Q: How does a small helical binder fit a surface where greasy side chains lie among histidines, charges and exposed loop backbone? That is the problem posed by this site on DOPA 4,5-dioxygenase from Vibrio.

The target sequence: MTLPSKGFEHYHAHVYFDQSTLEKATQLRQRIADKFDLVLGRVHNKPVGPHPCWSYQVLFTQEVFEELIAWLDSHRDGLTVLLHPEAGEFLIDHTQRAGWLGEPVALNLGTKD

The starting minibinder: QPLTPAEEEDQRFIDWLQDAIVVTLLQMAVIRGPRKQEPAQRRAAERMVAGRTLAELERMLARYQRELRALARAHRAAQ

The predicted pose of the binder on its target:
Amino acid sequence: MTLPSKGFEHYHAHVYFDQSTLEKATQLRQRIADKFDLVLGRVHNKPVGPHPCWSYQVLFTQEVFEELIAWLDSHRDGLTVLLHPEAGEFLIDHTQRAGWLGEPVALNLGTKD
Amino acid sequence: QPLTPAEEEDQRFIDWLQDAIVVTLLQMAVIRGPRKQEPAQRRAAERMVAGRTLAELERMLARYQRELRALARAHRAAQ
């Protein structure tokens, strides 16, 4: 476990998966929806943006930071989760400020400046 | 014709910007809920967007839309 940088107002969690773990990931998504009042993104069955595999995102805030991260780590059932602040600095947010539940994966940060 | 690696990267970021737009619209919809909601329901909706205002979300939306149009234009020109 590596926590994202603290002290920001807004955060994203990205739950990573693939076709073999799709059912597990979507069950986890429903459990998040049932336990927390948070905005959940759509399930993506393809890489999008910097994410190298299938994923969905969870928007959360400083208010629930510790509760959500601890709960996700306990219930992710082997899935990797990227955690980062949404602070308007794409590269820094996804590198220096990022945290990981499970095994980190290489992000597609793009070849354009 | 199959996409080159650079075109695939562009498509991944186009898809990402489209998703960012959808998520931004969802946050705006949380704020725009019925004005006659009970105060507790209104407070819960405001907590979900973490104090972001409609004006801030509109600026974010406009930024993502501009970025999407620019990237899509560059992607087509490379075809």
């Amino acid at each position: 476990m590596t926590l994202p940088s603290k002290g920001f107002e807004h955060y994203h969690a990205h739950v990573y998966f693939d076709q073999s773990t799709l059912e597990k990931a979507t069950q986890l998504r429903q459990r998040i929806a049932d336990k927390f009042d948070l905005v959940l993104g759509r399930v993506h069955n393809k890489p999008v943006g910097p994410h190298p595999c299938w994923s969905y995102q969870v928007l959360f805030t400083q208010e629930v930071f510790e509760e959500l991260i601890a709960w996700l780590d306990s219930h992710r059932d082997g899935l990797t989760v990227l955690l980062h602040p949404e602070a308007g600095e794409f590269l820094i947010d996804h590198t220096q400020r990022a945290g990981w539940l499970g095994e980190p994966v290489a992000l597609n940060l793009g070849t354009k400046d | 014709q199959p996409l080159t690696p650079a075109e695939e990267e562009d498509q991944r970021f186009i898809d990402w910007l489209q998703d960012a737009i959808v998520v931004t619209l969802l946050q705006m919809a949380v704020i725009r809920g019925p004005r006659k909601q009970e105060p507790a329901q209104r407070r819960a909706a405001e907590r979900m967007v973490a104090g972001r205002t409609l004006a801030e979300l509109e600026r974010m939306l406009a930024r993502y839309q501009r970025e999407l149009r620019a990237l899509a234009r560059a992607h087509r020109a490379a075809q």

A: Each substitution can be judged against the running best, initially that starting design. All the structures and binding outcomes here are computed, and none is measured.

Q: What does alanine 50 to glutamate do, in a binder loop?

A: It scores below the start and is dropped. Ala50 only grazes target Glu9, His10 and Thr61. The variant cannot be placed reliably, so the cause is unclear.

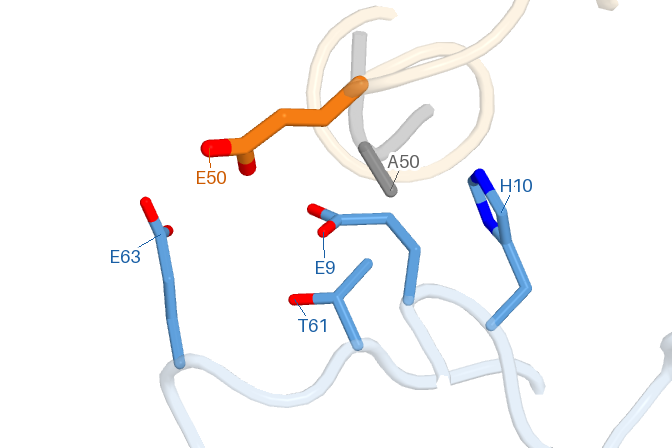
Alanine 50 to glutamate, with the old side chain gray, the new one orange, and target Glu9, His10, Thr61 and Glu63 blue. In every panel, a dashed line is a polar contact in that particular model; the text goes by what most predictions agree on, which may be fewer bonds.

Q: And aspartate 19 to serine, in the binder's first helix?

A: That is predicted to be very damaging. Asp19 forms a salt bridge with target Arg42 and rests against His44. The variant has no dependable pose, plausibly because serine lacks the charge and reach.

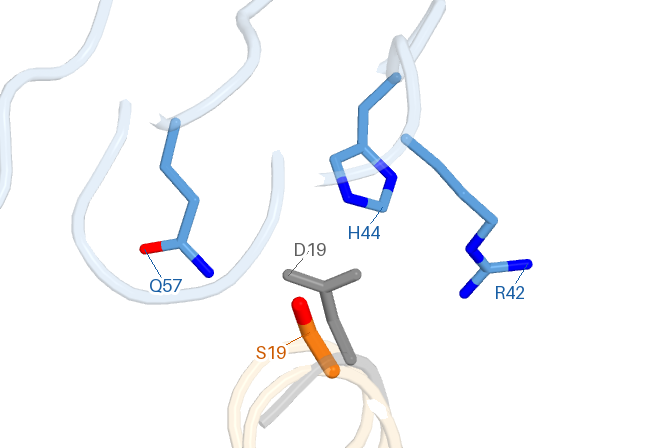
Aspartate 19 to serine, overlaid on the earlier pose, with target Arg42, His44 and Gln57.

Q: What about glutamate 9 to glutamine, aspartate 10 to tyrosine and phenylalanine 13 to isoleucine, all in that helix?

A: Together they score far below the start. Originally, binder Glu9 hydrogen-bonds to target Thr111, Asp10 pairs with target Lys112, and Phe13 lies against target Gly49, Pro50 and Phe90. The new placement is uncertain, and the blame cannot be divided.

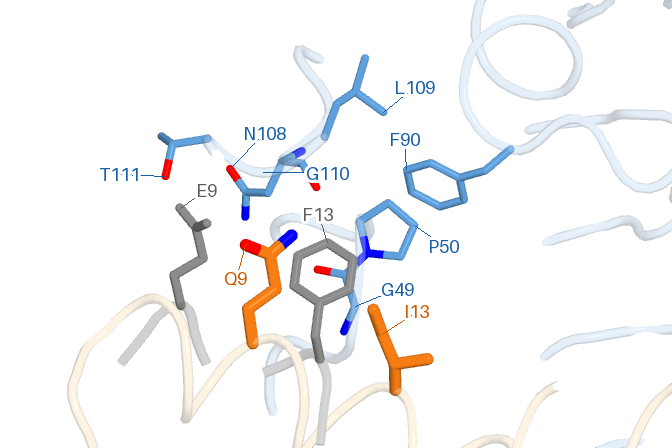
Phenylalanine 13 to isoleucine and glutamate 9 to glutamine, overlaid on the earlier pose, with target Gly49, Pro50, Phe90 and Thr111.

Q: How does arginine 52 to histidine fare, in a binder loop?

A: It underperforms badly in silico. Arg52 leans on target His10 and hydrogen-bonds to it. Histidine is shorter and mostly neutral, which may matter, but no trustworthy pose shows how.

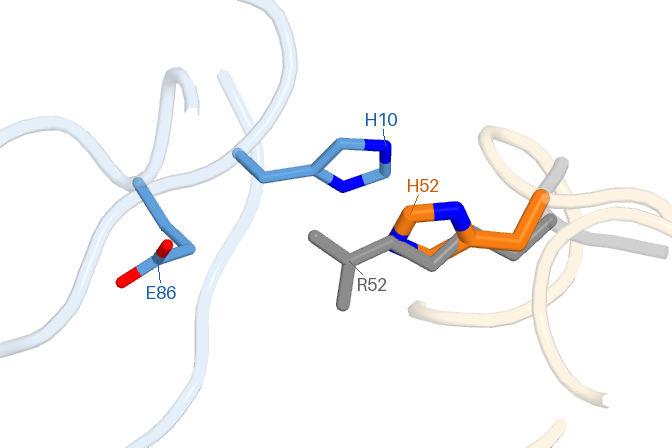
Arginine 52 to histidine, with target His10 and Glu86.

Q: Suppose the first helix takes aspartate 10 to glycine, arginine 12 to isoleucine and leucine 26 to arginine?

A: The variant is far inferior by the score. It removes the charge that pairs with target Lys112 and replaces Arg12, which touches target Pro47 and shares a backbone hydrogen bond with Gly49. Binder Leu26 has no consistent partner here. With three changes and an unresolved pose, no single cause emerges.

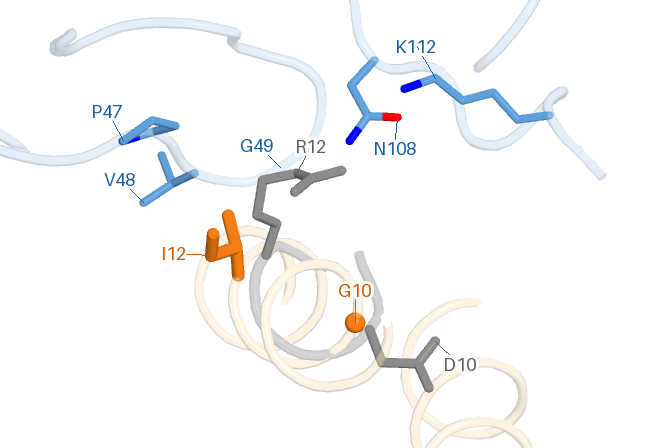
Arginine 12 to isoleucine and aspartate 10 to glycine, with target Pro47, Gly49 and Lys112.

Q: And phenylalanine 13 to isoleucine alone?

A: It is predicted to diminish binding sharply, so the start remains the running best. No convincing pose results. A branched aliphatic side chain probably cannot replace a flat ring against target Gly49, Pro50 and Phe90.

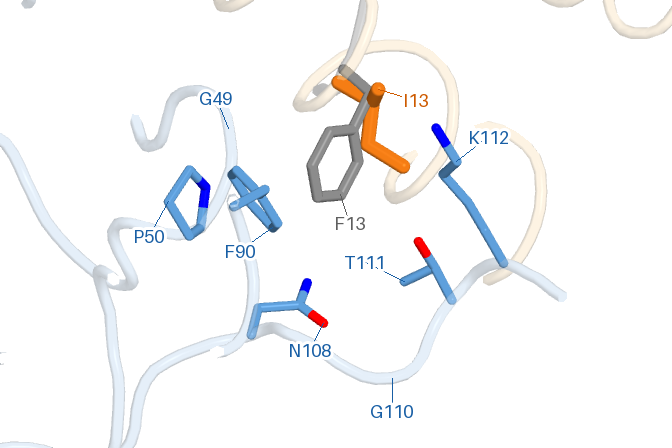
Phenylalanine 13 to isoleucine, with target Gly49, Pro50 and Phe90.

Q: What comes of alanine 20 to glutamate, in the first helix?

A: It scores far above the start and becomes the running best. Alanine has no lasting contact, whereas glutamate hydrogen-bonds to target Gln57, apparently outweighing the like charge of nearby target Glu86. Elsewhere, binder Leu26 now meets target Val39, and binder Arg52 forms a salt bridge with that same Glu86.

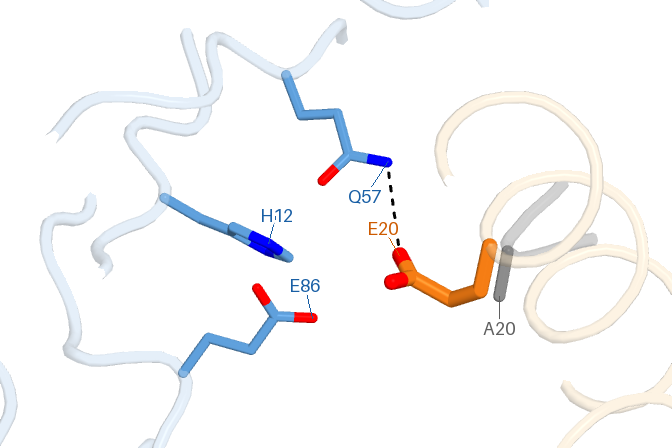
Alanine 20 to glutamate, with target His12, Gln57 and Glu86.

Q: From there, glutamate 20 to threonine?

A: This underperforms the running best in silico, and Glu20 stays. Threonine keeps no regular contact and is presumably too short to reach target Gln57.

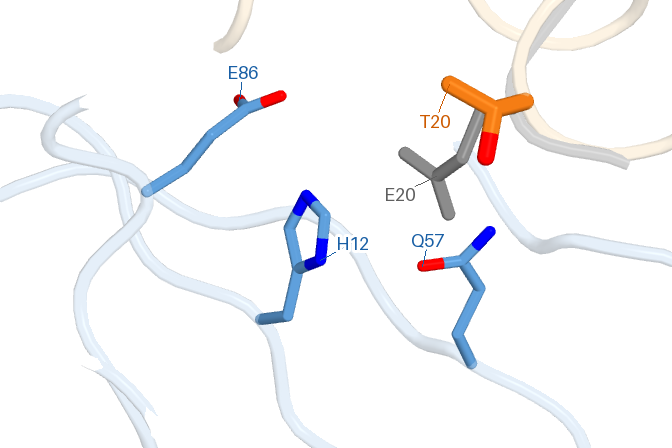
Glutamate 20 to threonine, with target His12, Gln57 and Glu86.

Q: What about leucine 26 to serine, farther along the helix?

A: It is predicted to be highly damaging. The contact with target Val39 disappears, as do binder Asp19's hydrogen bond to target Gln57 and binder Arg52's bridge to target Glu86. Leucine's hydrophobic contact may help seat the whole helix.

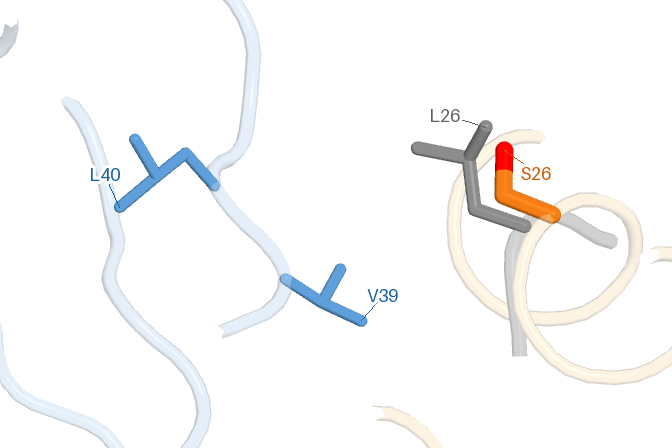
Leucine 26 to serine, with target Val39 and Leu40.

Q: And glutamine 18 to glycine, in the same helix?

A: The variant scores below the running best. Gln18 merely brushes target Arg42 and glycine has no steady partner, yet binder Leu26 loses target Val39. Glycine's flexibility may loosen the helix.

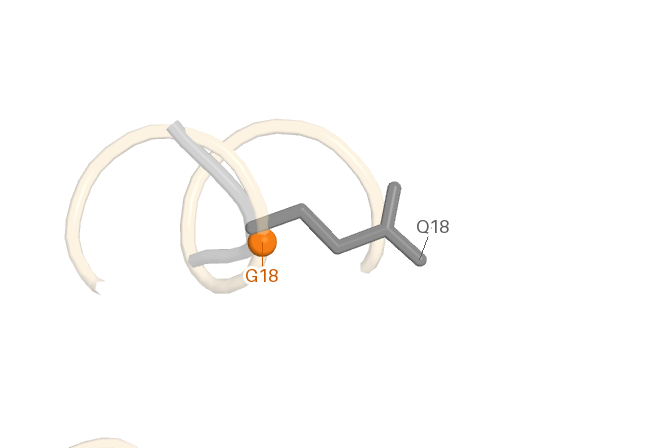
Glutamine 18 to glycine, with no target residue near enough to draw.

Q: How about binder glutamate 9 to glycine?

A: It is much inferior by the score. Packing against target Gly110 and hydrogen bonds to Thr111 vanish. Target Lys112 also trades its salt bridge with binder Asp10 for one with binder Glu67. Both lost contacts and a floppier helix could contribute.

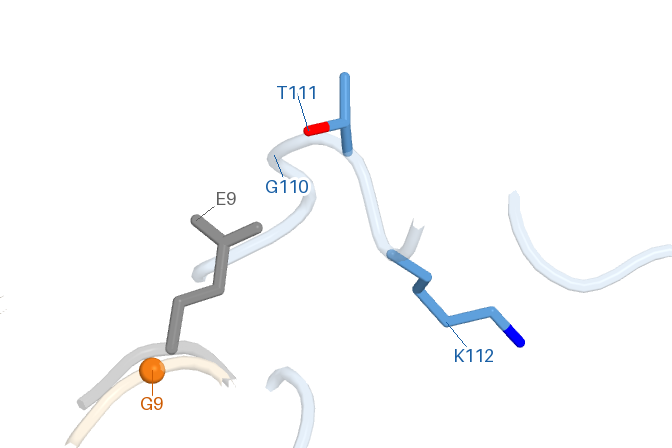
Glutamate 9 to glycine, with target Gly110, Thr111 and Lys112.

Q: What does phenylalanine 13 to tryptophan do?

A: It is predicted to boost binding and joins Glu20 in the running best. Tryptophan still covers target Gly49, Pro50 and Phe90, and touches Lys112 instead of Gly110. Binder Arg12 gains a hydrogen bond to the backbone of target Gly49. The broader ring seems to suit this patch, even though binder Glu9 loses its bonds to target Thr111.

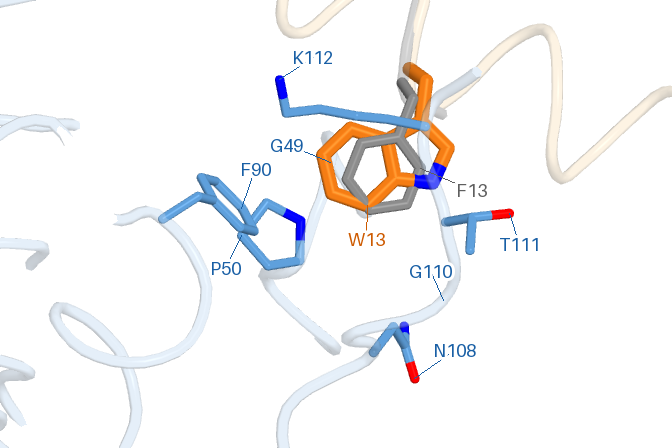
Phenylalanine 13 to tryptophan, with target Gly49, Pro50, Phe90 and Lys112.

Q: And tryptophan 13 to isoleucine?

A: That scores far below the running best, so Trp13 stays. Isoleucine touches only target Thr111, leaving the Gly49, Pro50 and Phe90 patch. This again suggests a need for an aromatic face.

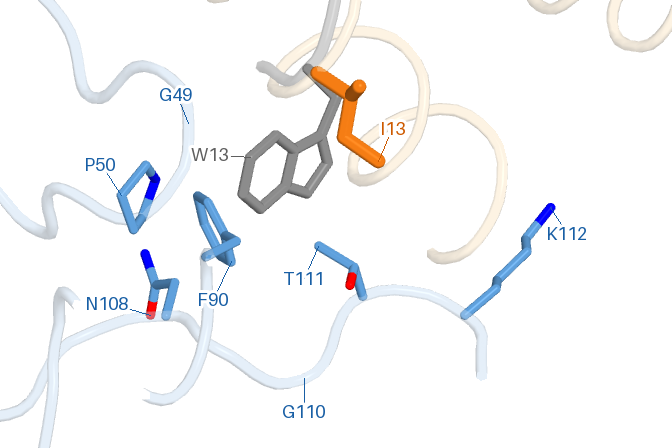
Tryptophan 13 to isoleucine, with target Gly49, Pro50, Phe90 and Thr111.

Q: What happens with valine 23 to glutamate, in the first helix?

A: It is predicted to diminish binding greatly. Valine nestles against target Val39 and Leu59, while glutamate keeps only Leu59. Binder Asp19 and Glu20 both lose their hydrogen bonds to target Gln57. A charge on this greasy patch likely disturbs the neighboring polar network.

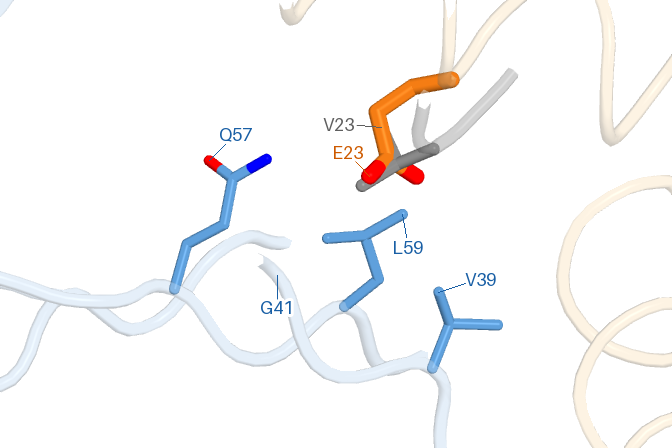
Valine 23 to glutamate, with target Val39, Gln57 and Leu59.

Q: What of aspartate 15 to glutamate and tryptophan 16 to tyrosine in the first helix, with glutamine 41 to isoleucine in the second?

A: The trio is superior by the score, and all three enter the running best. Glu15 keeps the salt bridge to target Lys46 but gives up Val48. Tyr16 retains target Gly49, Pro50 and Phe90 and adds Val48 and His51. Binder position 41 has no stable contact either way.

The pose shifts too. Binder Asp19 and Arg35 gain hydrogen bonds to the target backbone at Arg42 and Asp37 respectively, while the second helix loses contacts with target Asp37 and Leu38. No one substitution can take the credit.

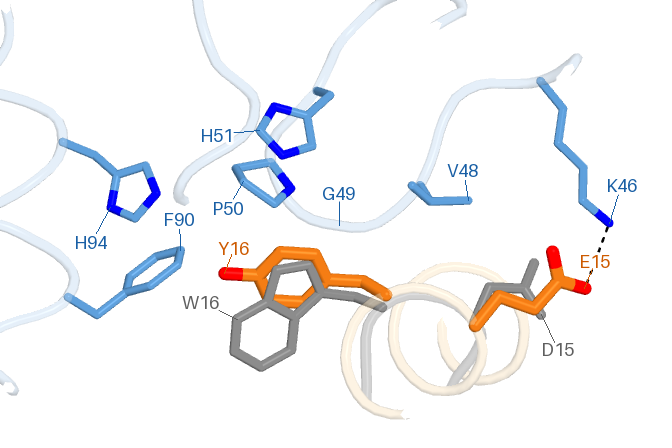
Tryptophan 16 to tyrosine and aspartate 15 to glutamate, with target Lys46, Val48, Pro50, His51 and Phe90.

Q: And glutamine 27 to phenylalanine, in the first helix?

A: It underperforms heavily in silico. Either residue touches target Leu59, but the binder moves: Tyr16 loses target Val48 and His51, and Asp19 loses target Gly41, while the second helix gains contacts with target Asp37 and Leu38. Accommodating the ring may displace the first helix.

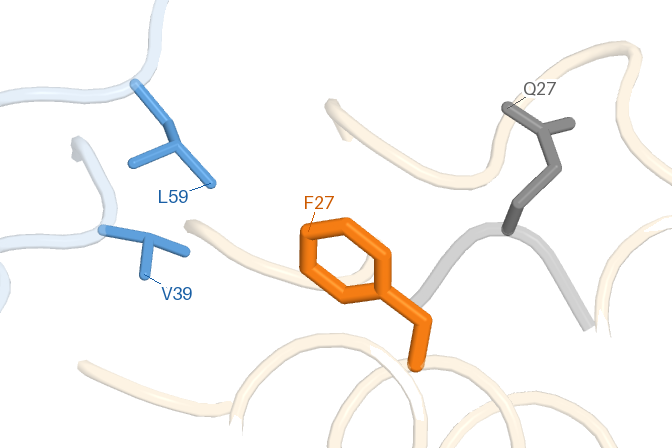
Glutamine 27 to phenylalanine, with the old binder overlaid on the new pose, beside target Val39 and Leu59.

Q: Suppose the binder takes glutamate 9 to leucine, valine 23 to phenylalanine and, in its second helix, arginine 42 to tyrosine?

A: The combination is predicted to be severely damaging. Leu9 gives up target Lys112 and only skims Thr111, and Tyr42 loses arginine's hydrogen bond to the backbone of target Leu40. Phe23 adds target Leu40 and Gly41 to valine's contacts. Binder Asp19 gains a salt bridge with target Arg42 but loses that residue's backbone, along with its packing against Gly41 and His44. Crowding is possible, though the effects cannot be separated.

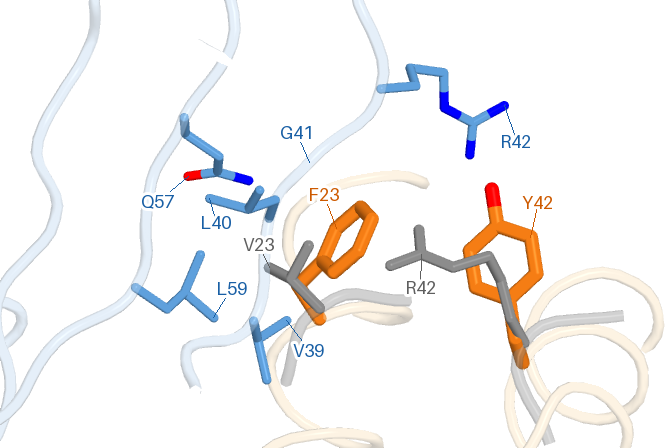
Valine 23 to phenylalanine and arginine 42 to tyrosine, with target Val39, Leu40, Gly41 and Leu59.

Q: How about valine 23 to methionine and arginine 42 to tyrosine, with arginine 76 to methionine in the binder's third helix?

A: This scores below the running best. Met23 touches target Gly41 and Leu59 but not Val39, Tyr42 again lacks the bond to target Leu40, and Met76 forfeits a salt bridge with target Glu9. Binder Asp19 also loses its hold on target Gly41 and the Arg42 backbone. Any of these could contribute.

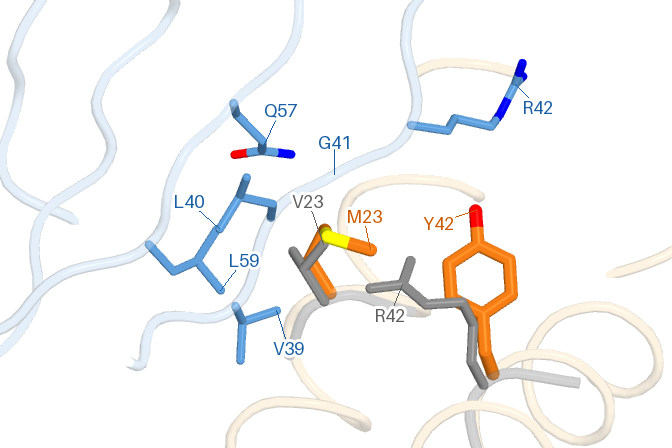
Valine 23 to methionine and arginine 42 to tyrosine, with target Val39, Leu40, Gly41 and Leu59.

Q: Which design is best overall?

A: The one carrying phenylalanine 13 to tryptophan, aspartate 15 to glutamate, tryptophan 16 to tyrosine, alanine 20 to glutamate and glutamine 41 to isoleucine. It scores far above the start, and its interface is predicted with confidence.

Its sequence: QPLTPAEEEDQRWIEYLQDEIVVTLLQMAVIRGPRKQEPAIRRAAERMVAGRTLAELERMLARYQRELRALARAHRAAQ

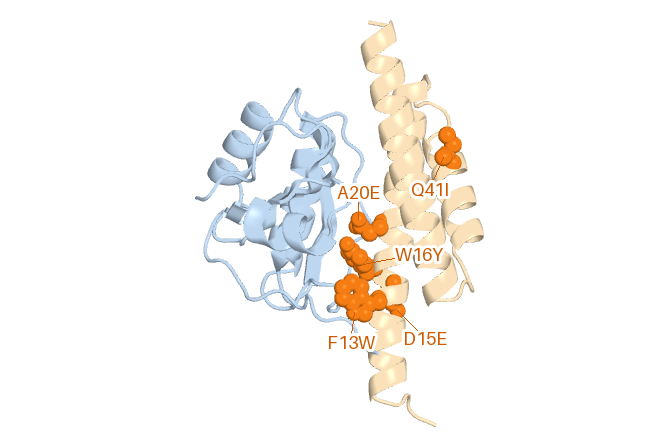
The whole final complex, with the target pale blue, the binder pale orange and side chains that differ from the start as orange spheres.

Q: So what does this target want from a binder?

A: The predictions favor a first helix that presents three kinds of chemistry in order. Aromatic rings at positions 13 and 16 cover target Gly49, Pro50 and Phe90. Acidic side chains at 15, 19 and 20 meet target Lys46, Arg42, His44 and Gln57. Aliphatic ones at 23 and 26 rest on target Val39, with 23 also reaching Leu59. Binder arginines 35, 42 and 76 add polar contacts, though none is tested alone.

The predictions disfavor isoleucine at 13, short neutral residues at 19 or 20, glutamate at 23, serine at 26, phenylalanine at 27 and glycine within this helix. Larger side chains at 23 are suspect, but appear only alongside other substitutions. In the binder's loop, they favor keeping Ala50 and Arg52 over glutamate and histidine.